The target is a transcriptional regulator, or possibly one domain of it: MTIHTYTDLPLVDRAAFELACARHGFAPMQFDIRGEADPNDPEHGDMLIVRRGAWAQAYRIDARGQWLRQFEVDLNGRFFRQAPHA

The starting nanobody, numbered sequentially like the target: QVQLVESGGGLVQPGGSLRLSCAASGFTISDYLMTWVRQAPGKGPEWIADIFRDSVSYRDDSTKGRFTISRDNAKNTLYLQMTSLKPEDTALYYCTALDVKGLTGGSPKYYRGPGTQVTVSS

Folding the sequences together gives this model.
């Protein structure tokens, strides 16, 4: 089953995503999440593209939720902190 | 050396058409998530469309109806075909590239070009 949209994610992953956003001062609604085939394993692997405005990041989906750890690294850093003015 | 260079902008009348190009060097664009973004004066950046392999996505149905993203892998070039242009399409248009294969902890590999100006005016 390919994950296409946010609601296709397991409930535990959605809850953890929303908590991570809150910890770093982001609203979950600021992000668009979609699934794509993993380019390294297009027949079996999935990845998520997570977009906030002009910025998008990709994460490999796994059964252990490791993508959420990488997502939180990006939230803690400056990757998603784009400003309307430079 | 990774580089993105946009071209094809200019002054065009309402209803006109333009094709923007984003020439990439130092990496293979088919391995990257390629995105067109625009920024109008006094507004934040607005993504328009992206392409990854055979997958294309647009910001909304209105954008899909007038704009088409595509790429030519042999030329390593991304395109944005724009039609039925309106004054509200006036903006700086630029492309971005995200490496989706080599994600590691720390800073992601994300590239952007300097942009090409599109001005739609009578």
């Amino acid at each position: 089953m390919t994950i296409h949209t946010y609601t296709d994610l397991p409930l535990v992953d959605r809850a953890a995503f929303e908590l991570a956003c809150a910890r770093h001062g982001f609203a979950p609604m600021q992000f668009d999440i979609r699934g794509e085939a993993d380019p390294n394993d297009p027949e079996h692997g999935d990845m998520l593209i997570v977009r906030r405005g002009a910025w998008a990041q990709a994460y490999r989906i796994d059964a252990r939720g490791q993508w959420l750890r990488q997502f939180e690294v990006d939230l803690n850093g400056r990757f998603f902190r784009q400003a309307p003015h430079a | 050396q990774v580089q993105l260079v946009e071209s094809g902008g200019g002054l065009v009348q309402p209803g006109g058409s333009l094709r923007l190009s984003c020439a990439a060097s130092g990496f293979t664009i088919s391995d990257y998530l390629m995105t067109w973004v625009r920024q109008a004066p006094g507004k934040g950046p607005e993504w328009i469309a992206d392409i990854f392999r055979d997958s294309v996505s647009y910001r909304d149905d209105s954008t899909k109806g007038r704009f088409t993203i595509s790429r030519d892998n042999a030329k390593n070039t991304l395109y944005l075909q724009m039609t039925s242009l309106k004054p509200e399409d006036t903006a700086l248009y630029y492309c971005t590239a995200l490496d989706v294969k080599g994600l590691t902890g720390g800073s992601p590999k994300y590239y952007r070009g300097p942009g090409t100006q599109v001005t739609v005016s009578s």

All structures and binding outcomes here are computed, not measured.

## Variant 1: L103W

Binder L103, in CDR3, rests against target A58. What happens when it becomes tryptophan?

The ranking is essentially unchanged, so the starting design remains the reference, the design each variant is built on and compared with. W103 only grazes target Q70, so its extra bulk apparently adds little.

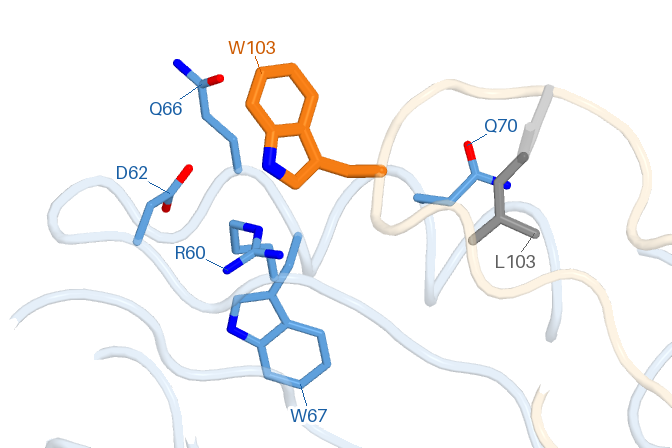
L103W near target R60, W67 and Q70, with the old side chain gray, the new one orange and target residues blue. In every panel, a dashed line is a polar contact in that particular model; the text counts only contacts that most of the models share.

## Variant 2: P108G

CDR3 residue P108 lies against target F79. How does glycine compare?

It ranks higher, and P108G joins the reference. The G108 backbone hydrogen-bonds to target Q57, while binder L103, S107 and Y110 gain contacts with target Y59, D74 and P84, respectively. Removing the rigid ring probably lets the loop settle closer.

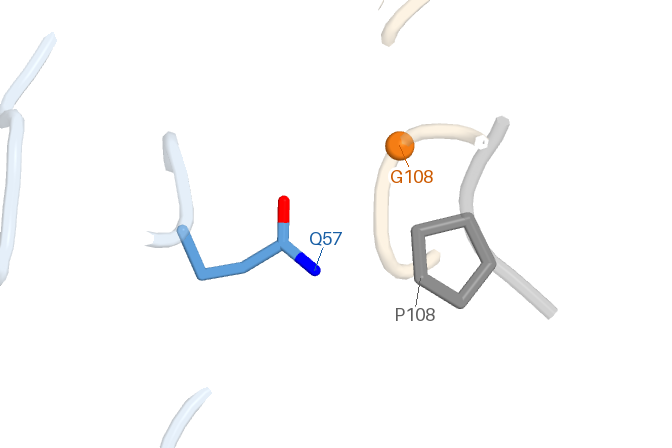
P108G beside target Q57.

## Variant 3: T104N, S107L

In CDR3, T104 skims target R60, and S107 contacts target Q57 and hydrogen-bonds to D74. What do T104N and S107L do?

The pair is computed to be unfavorable. The binder shifts, with N104 grazing target Q70 and L107 meeting F79. Leucine cannot keep serine's hydrogen bond, though neither mutation is tested alone.

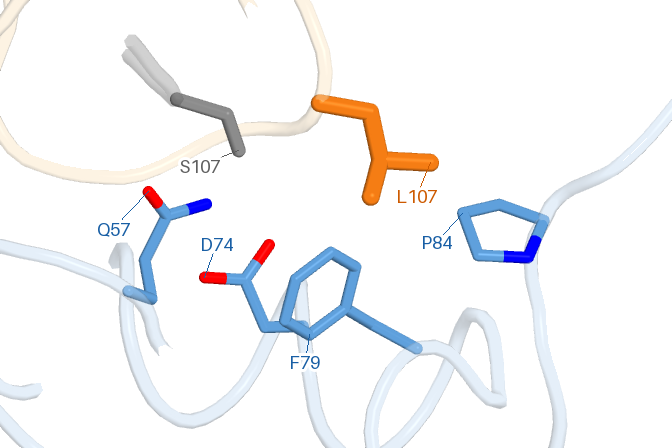
S107L among target Q57, D74 and F79.

## Variant 4: S57N, Y110R

CDR2's S57 brushes target R34, while CDR3's Y110 lies against target W55, F79 and P84. How do S57N and Y110R fare?

This variant is expected to be a stronger binder and becomes the reference. N57 packs against target R34. R110 keeps the target F79 and P84 contacts and hydrogen-bonds to the backbone of F79 and Q82, while framework R112 reaches target H85 and A86. Arginine's long reach plausibly suits these backbone oxygens, but either mutation may contribute.

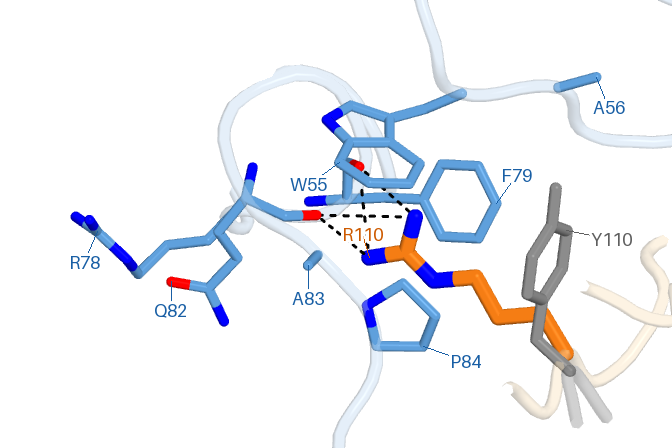
Y110R near target W55, F79, Q82 and P84.

## Variant 5: N57D, S107Y

Binder N57 touches target R34, and binder S107 now sits against target Q57 and Y59. What follows from N57D with S107Y?

The variant ranks far lower. D57 forms a salt bridge with target R34 and Y107 meets target D74, but the binder moves and its L103 loses target R60. Tyrosine's bulk may displace the loop, outweighing the new charge pair.

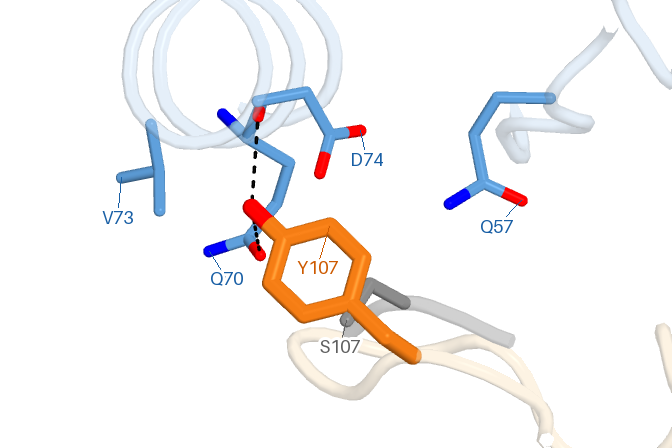
S107Y near target Q57, Q70 and D74.

## Variant 6: N57T, R110H

With binder N57 against target R34 and R110 bonded to the target backbone at F79 and Q82, what do N57T and R110H change?

A weaker binder is expected. T57 still contacts target R34, but H110 only skims target W55 and A56. Histidine is probably too short to reproduce arginine's hydrogen bonds.

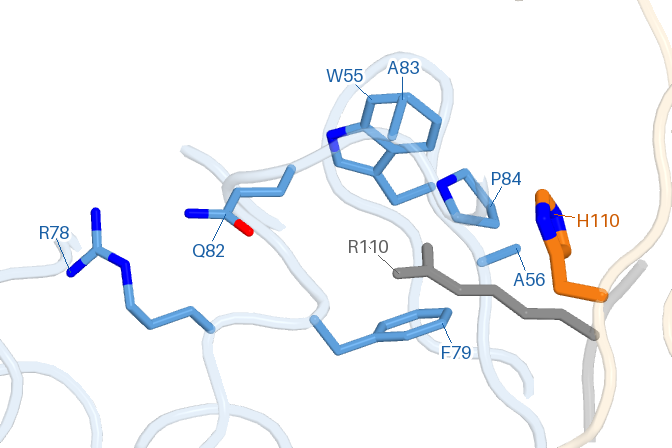
R110H near target W55, A56, F79 and Q82.

## Variant 7: K101N, L103Y

In CDR3, K101 has no steady partner, while L103 contacts target A58, Y59 and R60 and bonds to R60 through its backbone. How do K101N and L103Y compare?

They are computed to be highly unfavorable. N101 remains unpartnered. Y103 touches target M47, A58 and R60 but loses Y59 and the hydrogen bond, and binder G108 loses its bond to target Q57. The ring may unseat the loop, although tryptophan was tolerated here in the starting design and K101N could also matter.

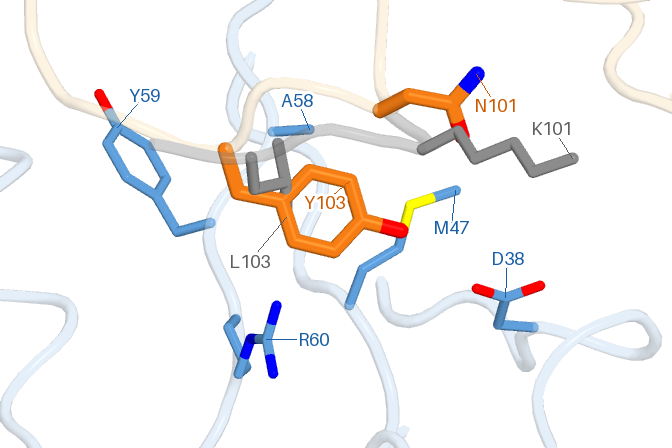
L103Y and K101N near target D38, M47, Y59 and R60.

## Variant 8: V100F

CDR3's V100 nestles against target M47 and A58. What does phenylalanine do here?

V100F alone ranks far lower. F100 contacts target I49 and A58, while CDR1's L33 loses I49 and other contacts rearrange. The large ring appears to compete with a neighbor for the same hydrophobic patch.

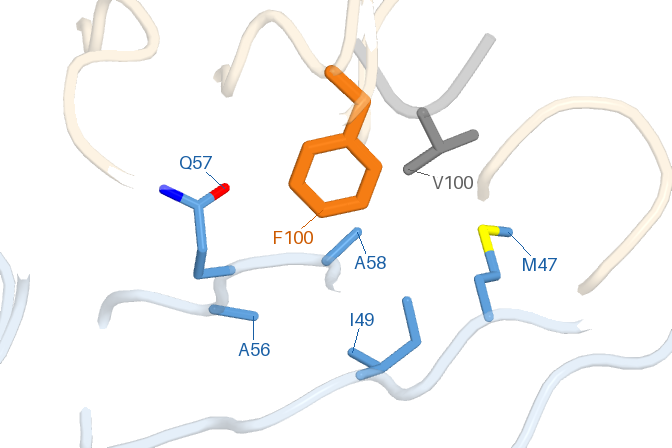
V100F among target M47, I49 and A58.

## Variant 9: R53F, V56A, S107P

In CDR2, R53 grazes target A37 and D38, and V56 has no steady contact; binder S107 touches target Q57 and Y59. How do R53F, V56A and S107P fare?

Together they rank lower. F53 packs against target D38 and P39, A56 stays unpartnered, and P107 skims target Q57 and D74. The binder's backbone hydrogen bonds to target R60 and Q57 disappear, which may outweigh the new packing.

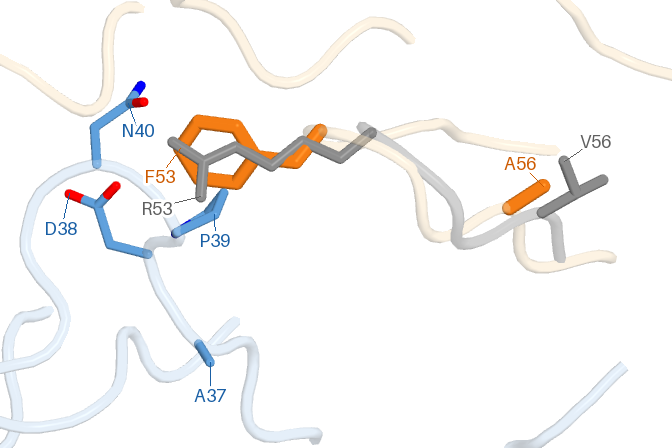
R53F and V56A with target A37, D38 and P39.

## Variant 10: D50E, K101S, R110W

CDR2's D50 forms salt bridges with target R34 and R51, binder K101 is unpartnered, and R110 bonds to the target backbone. What comes of D50E, K101S and R110W?

The combination is computed to be unfavorable. E50 keeps the salt bridges, and S101 brushes target N40. W110 lies against target W55 and F79 without the backbone bonds, and binder R112 loses target H85 and A86. A looser hold on the target's tail is a likely cause.

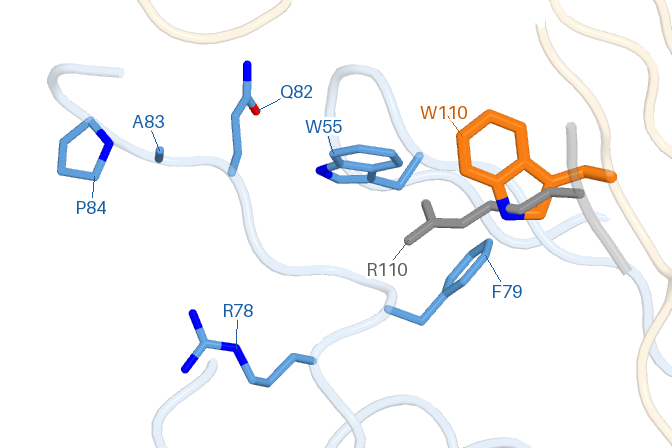
R110W near target W55, F79 and Q82.

## Variant 11: R53K

Binder R53 makes only glancing contact with target A37 and D38. How does lysine, with the same charge, compare?

R53K is expected to give a weaker binder. K53 meets target P39, but the binder shifts, and its W47, F52 and V100 lose target G53, E36 and M47, respectively. The cost seems to be spread across the interface.

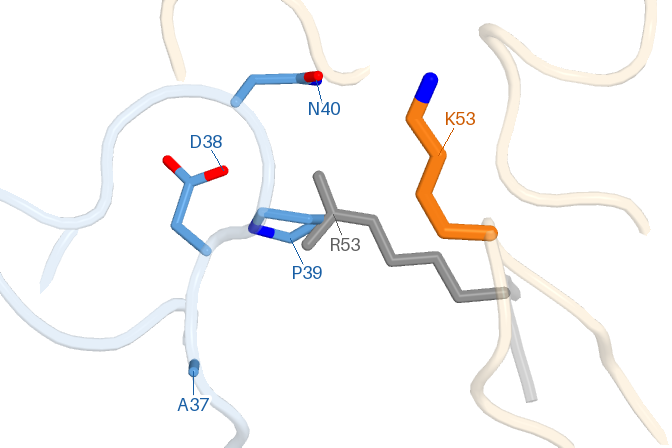
R53K beside target A37, D38 and P39.

## Variant 12: N57S, R110H

Binder N57 leans on target R34, and R110 bonds to target F79 and Q82. What happens with N57S and R110H?

The variant ranks far lower. S57 hydrogen-bonds to target R34, and H110 contacts target W55 and F79 without arginine's bonds. Binder G108 also loses its bond to target Q57, perhaps explaining the steeper drop than in variant 6.

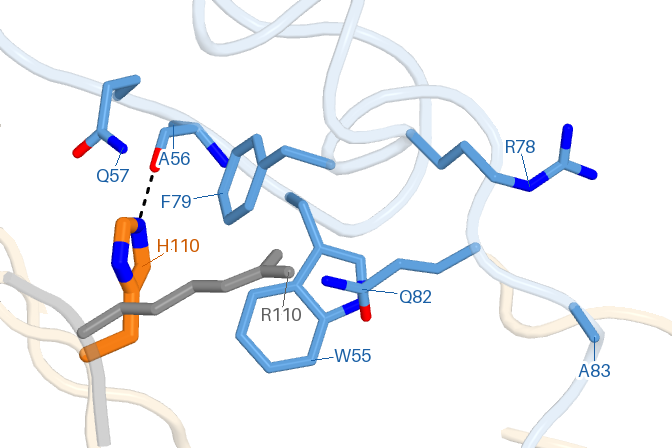
R110H among target W55, Q57, F79 and Q82.

## Variant 13: F52V, V56A, N57G

In CDR2, F52 covers target E36 and M47, V56 lacks a steady partner, and N57 touches target R34. What do F52V, V56A and N57G do?

A much weaker binder is expected. V52 keeps the same partners and A56 has none, but G57 hardly reaches target R34. CDR3's backbone bonds to target R60 and Q57 also vanish. Trimming three side chains at once may leave too little support.

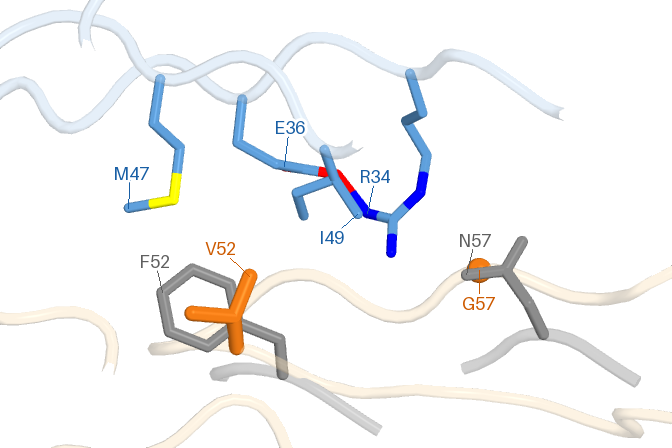
F52V and N57G near target R34, E36 and M47.

## Variant 14: F52V, R53F, S107P

Binder F52 contacts target E36 and M47, R53 grazes target A37 and D38, and S107 touches target Q57 and Y59. How do F52V, R53F and S107P fare together?

They rank higher, and all three enter the reference. V52 keeps target E36, F53 spreads across target E36 through P39, and P107 skims target Q57 and D74. The smaller valine may make room for the neighboring ring. Each mutation appeared earlier in a lower-ranking variant containing V56A, so context seems to matter.

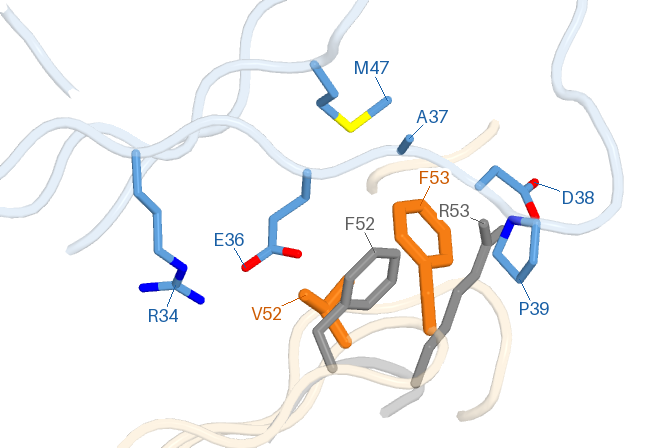
R53F and F52V along target E36, A37, D38 and P39.

## Variant 15: F53K

Binder F53 lies along target E36 through P39, a partly acidic stretch. What does lysine do there?

F53K is computed to be unfavorable. K53 contacts only target P39 and forms no salt bridge, and the binder shifts, losing R110's bond to target Q82. Broad packing appears more useful here than positive charge.

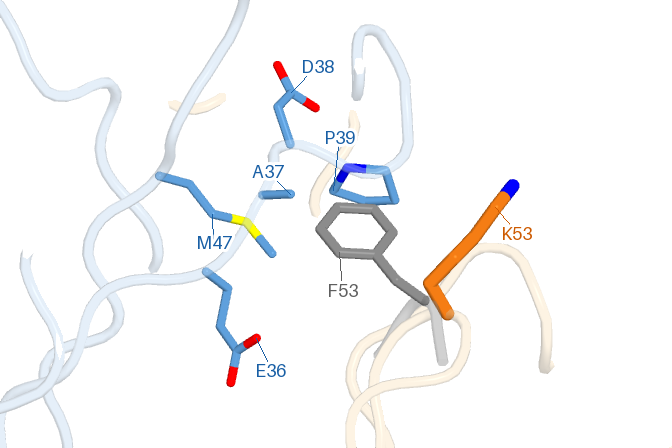
F53K beside target E36, D38 and P39.

## Variant 16: N57Y, G108P, R110Q

Binder N57 contacts target R34, G108 now just brushes target Q57, and R110 bonds to the target backbone. What follows from N57Y, G108P and R110Q?

The variant ranks lower. Y57 keeps target R34 and P108 packs against target Q57, but Q110 retains only its packing with target F79. The missing backbone bonds are a plausible cause, as with other replacements of R110.

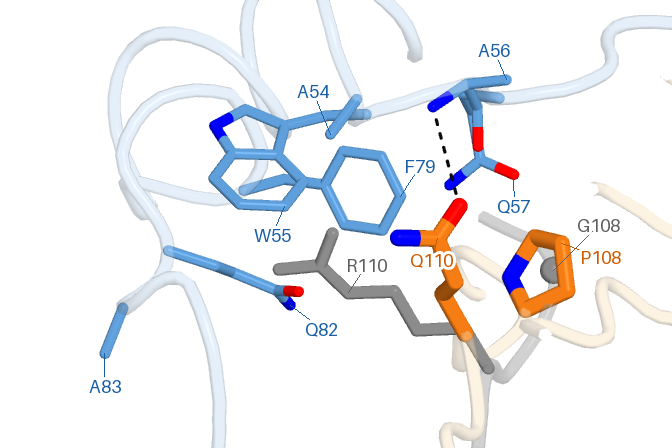
R110Q and G108P near target Q57, F79 and Q82.

## Variant 17: S55T, T96V, L98W

CDR2's S55 hydrogen-bonds to target E36; in CDR3, T96 grazes target W55 and L98 rests on target Q57 and A58. How do S55T, T96V and L98W compare?

They rank far lower. The binder cannot be placed reliably, so no new contacts are available to explain the result. Crowding by tryptophan is only a guess.

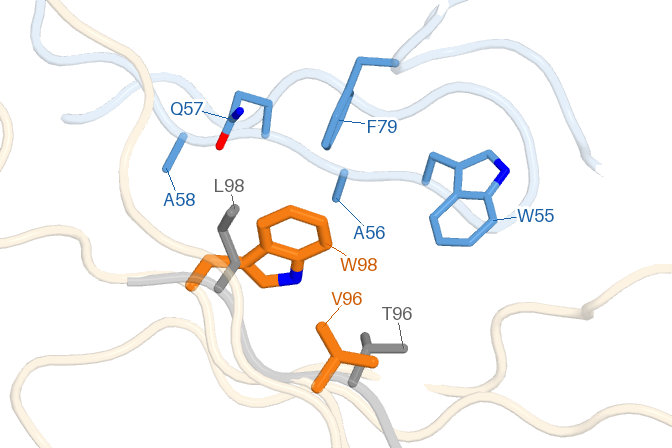
L98W and T96V, in an uncertain placement, with target W55, Q57 and A58.

## Variant 18: F53Y, N57G, P107S

Binder F53 spans target E36 through P39, N57 touches target R34, and P107 skims target Q57 and D74. What do F53Y, N57G and P107S change?

This is expected to be a much weaker binder. Its position shifts, with Y53 on target P39 and M47, G57 unpartnered and S107 grazing target Q57. As in variant 13, losing the side chain that packs against target R34 may contribute.

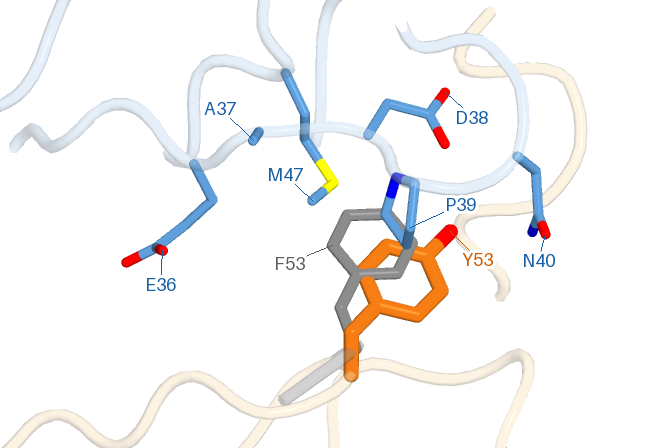
F53Y near target E36, P39 and M47.

## Variant 19: F53Y, L98M

Binder F53 covers target E36 through P39, and L98 contacts target Q57 and A58. What comes of F53Y with L98M?

The pair is computed to be unfavorable. Y53 trades target E36 for M47, M98 keeps only target Q57, and binder R110 loses its bond to target Q82 and its contact with P84. These losses may outweigh new hydrogen bonds from binder G106 to target Q57 and D74.

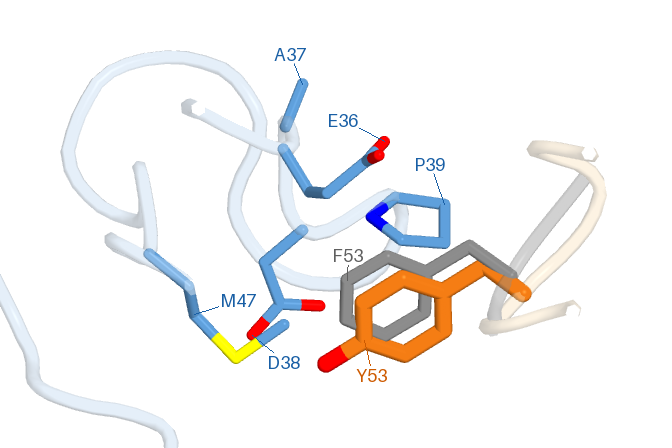
F53Y among target A37, D38, P39 and M47.

## What the predictions favor

The best design is variant 14, carrying F52V, R53F, S57N, S107P, P108G and Y110R. It ranks far higher than the start, and its interface is predicted with moderate confidence.

Its sequence: QVQLVESGGGLVQPGGSLRLSCAASGFTISDYLMTWVRQAPGKGPEWIADIVFDSVNYRDDSTKGRFTISRDNAKNTLYLQMTSLKPEDTALYYCTALDVKGLTGGPGKRYRGPGTQVTVSS

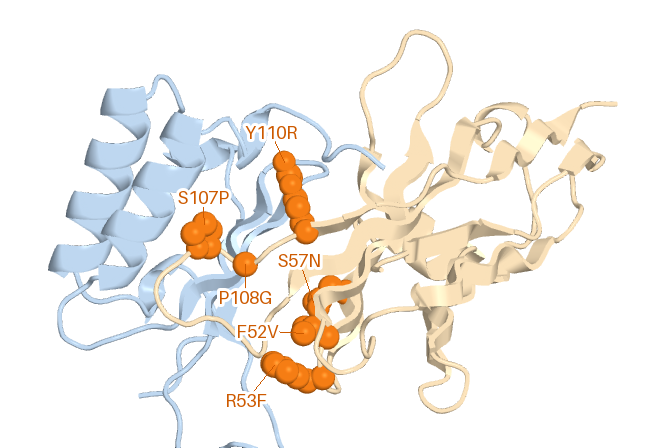
The final complex, with the target pale blue, the binder pale orange and side chains that differ from the start as orange spheres.

In CDR2, the predictions favor phenylalanine at 53, beside a small V52, to cover target E36 through P39. They also favor keeping an acid at 50 for target R34 and R51, S55 for target E36, and asparagine at 57 against target R34.

In CDR3, they favor modest aliphatic side chains at 98, 100 and 103 over target M47 and Q57 through Y59, and glycine at 108. Arginine at 110 bonds to the target backbone at F79 and Q82, with framework R112 along the target's tail.

They disfavor phenylalanine at binder position 100 and lysine at 53, each tested alone. Variants that replace R110, put glycine at 57 or include V56A also rank lower, though always alongside other mutations.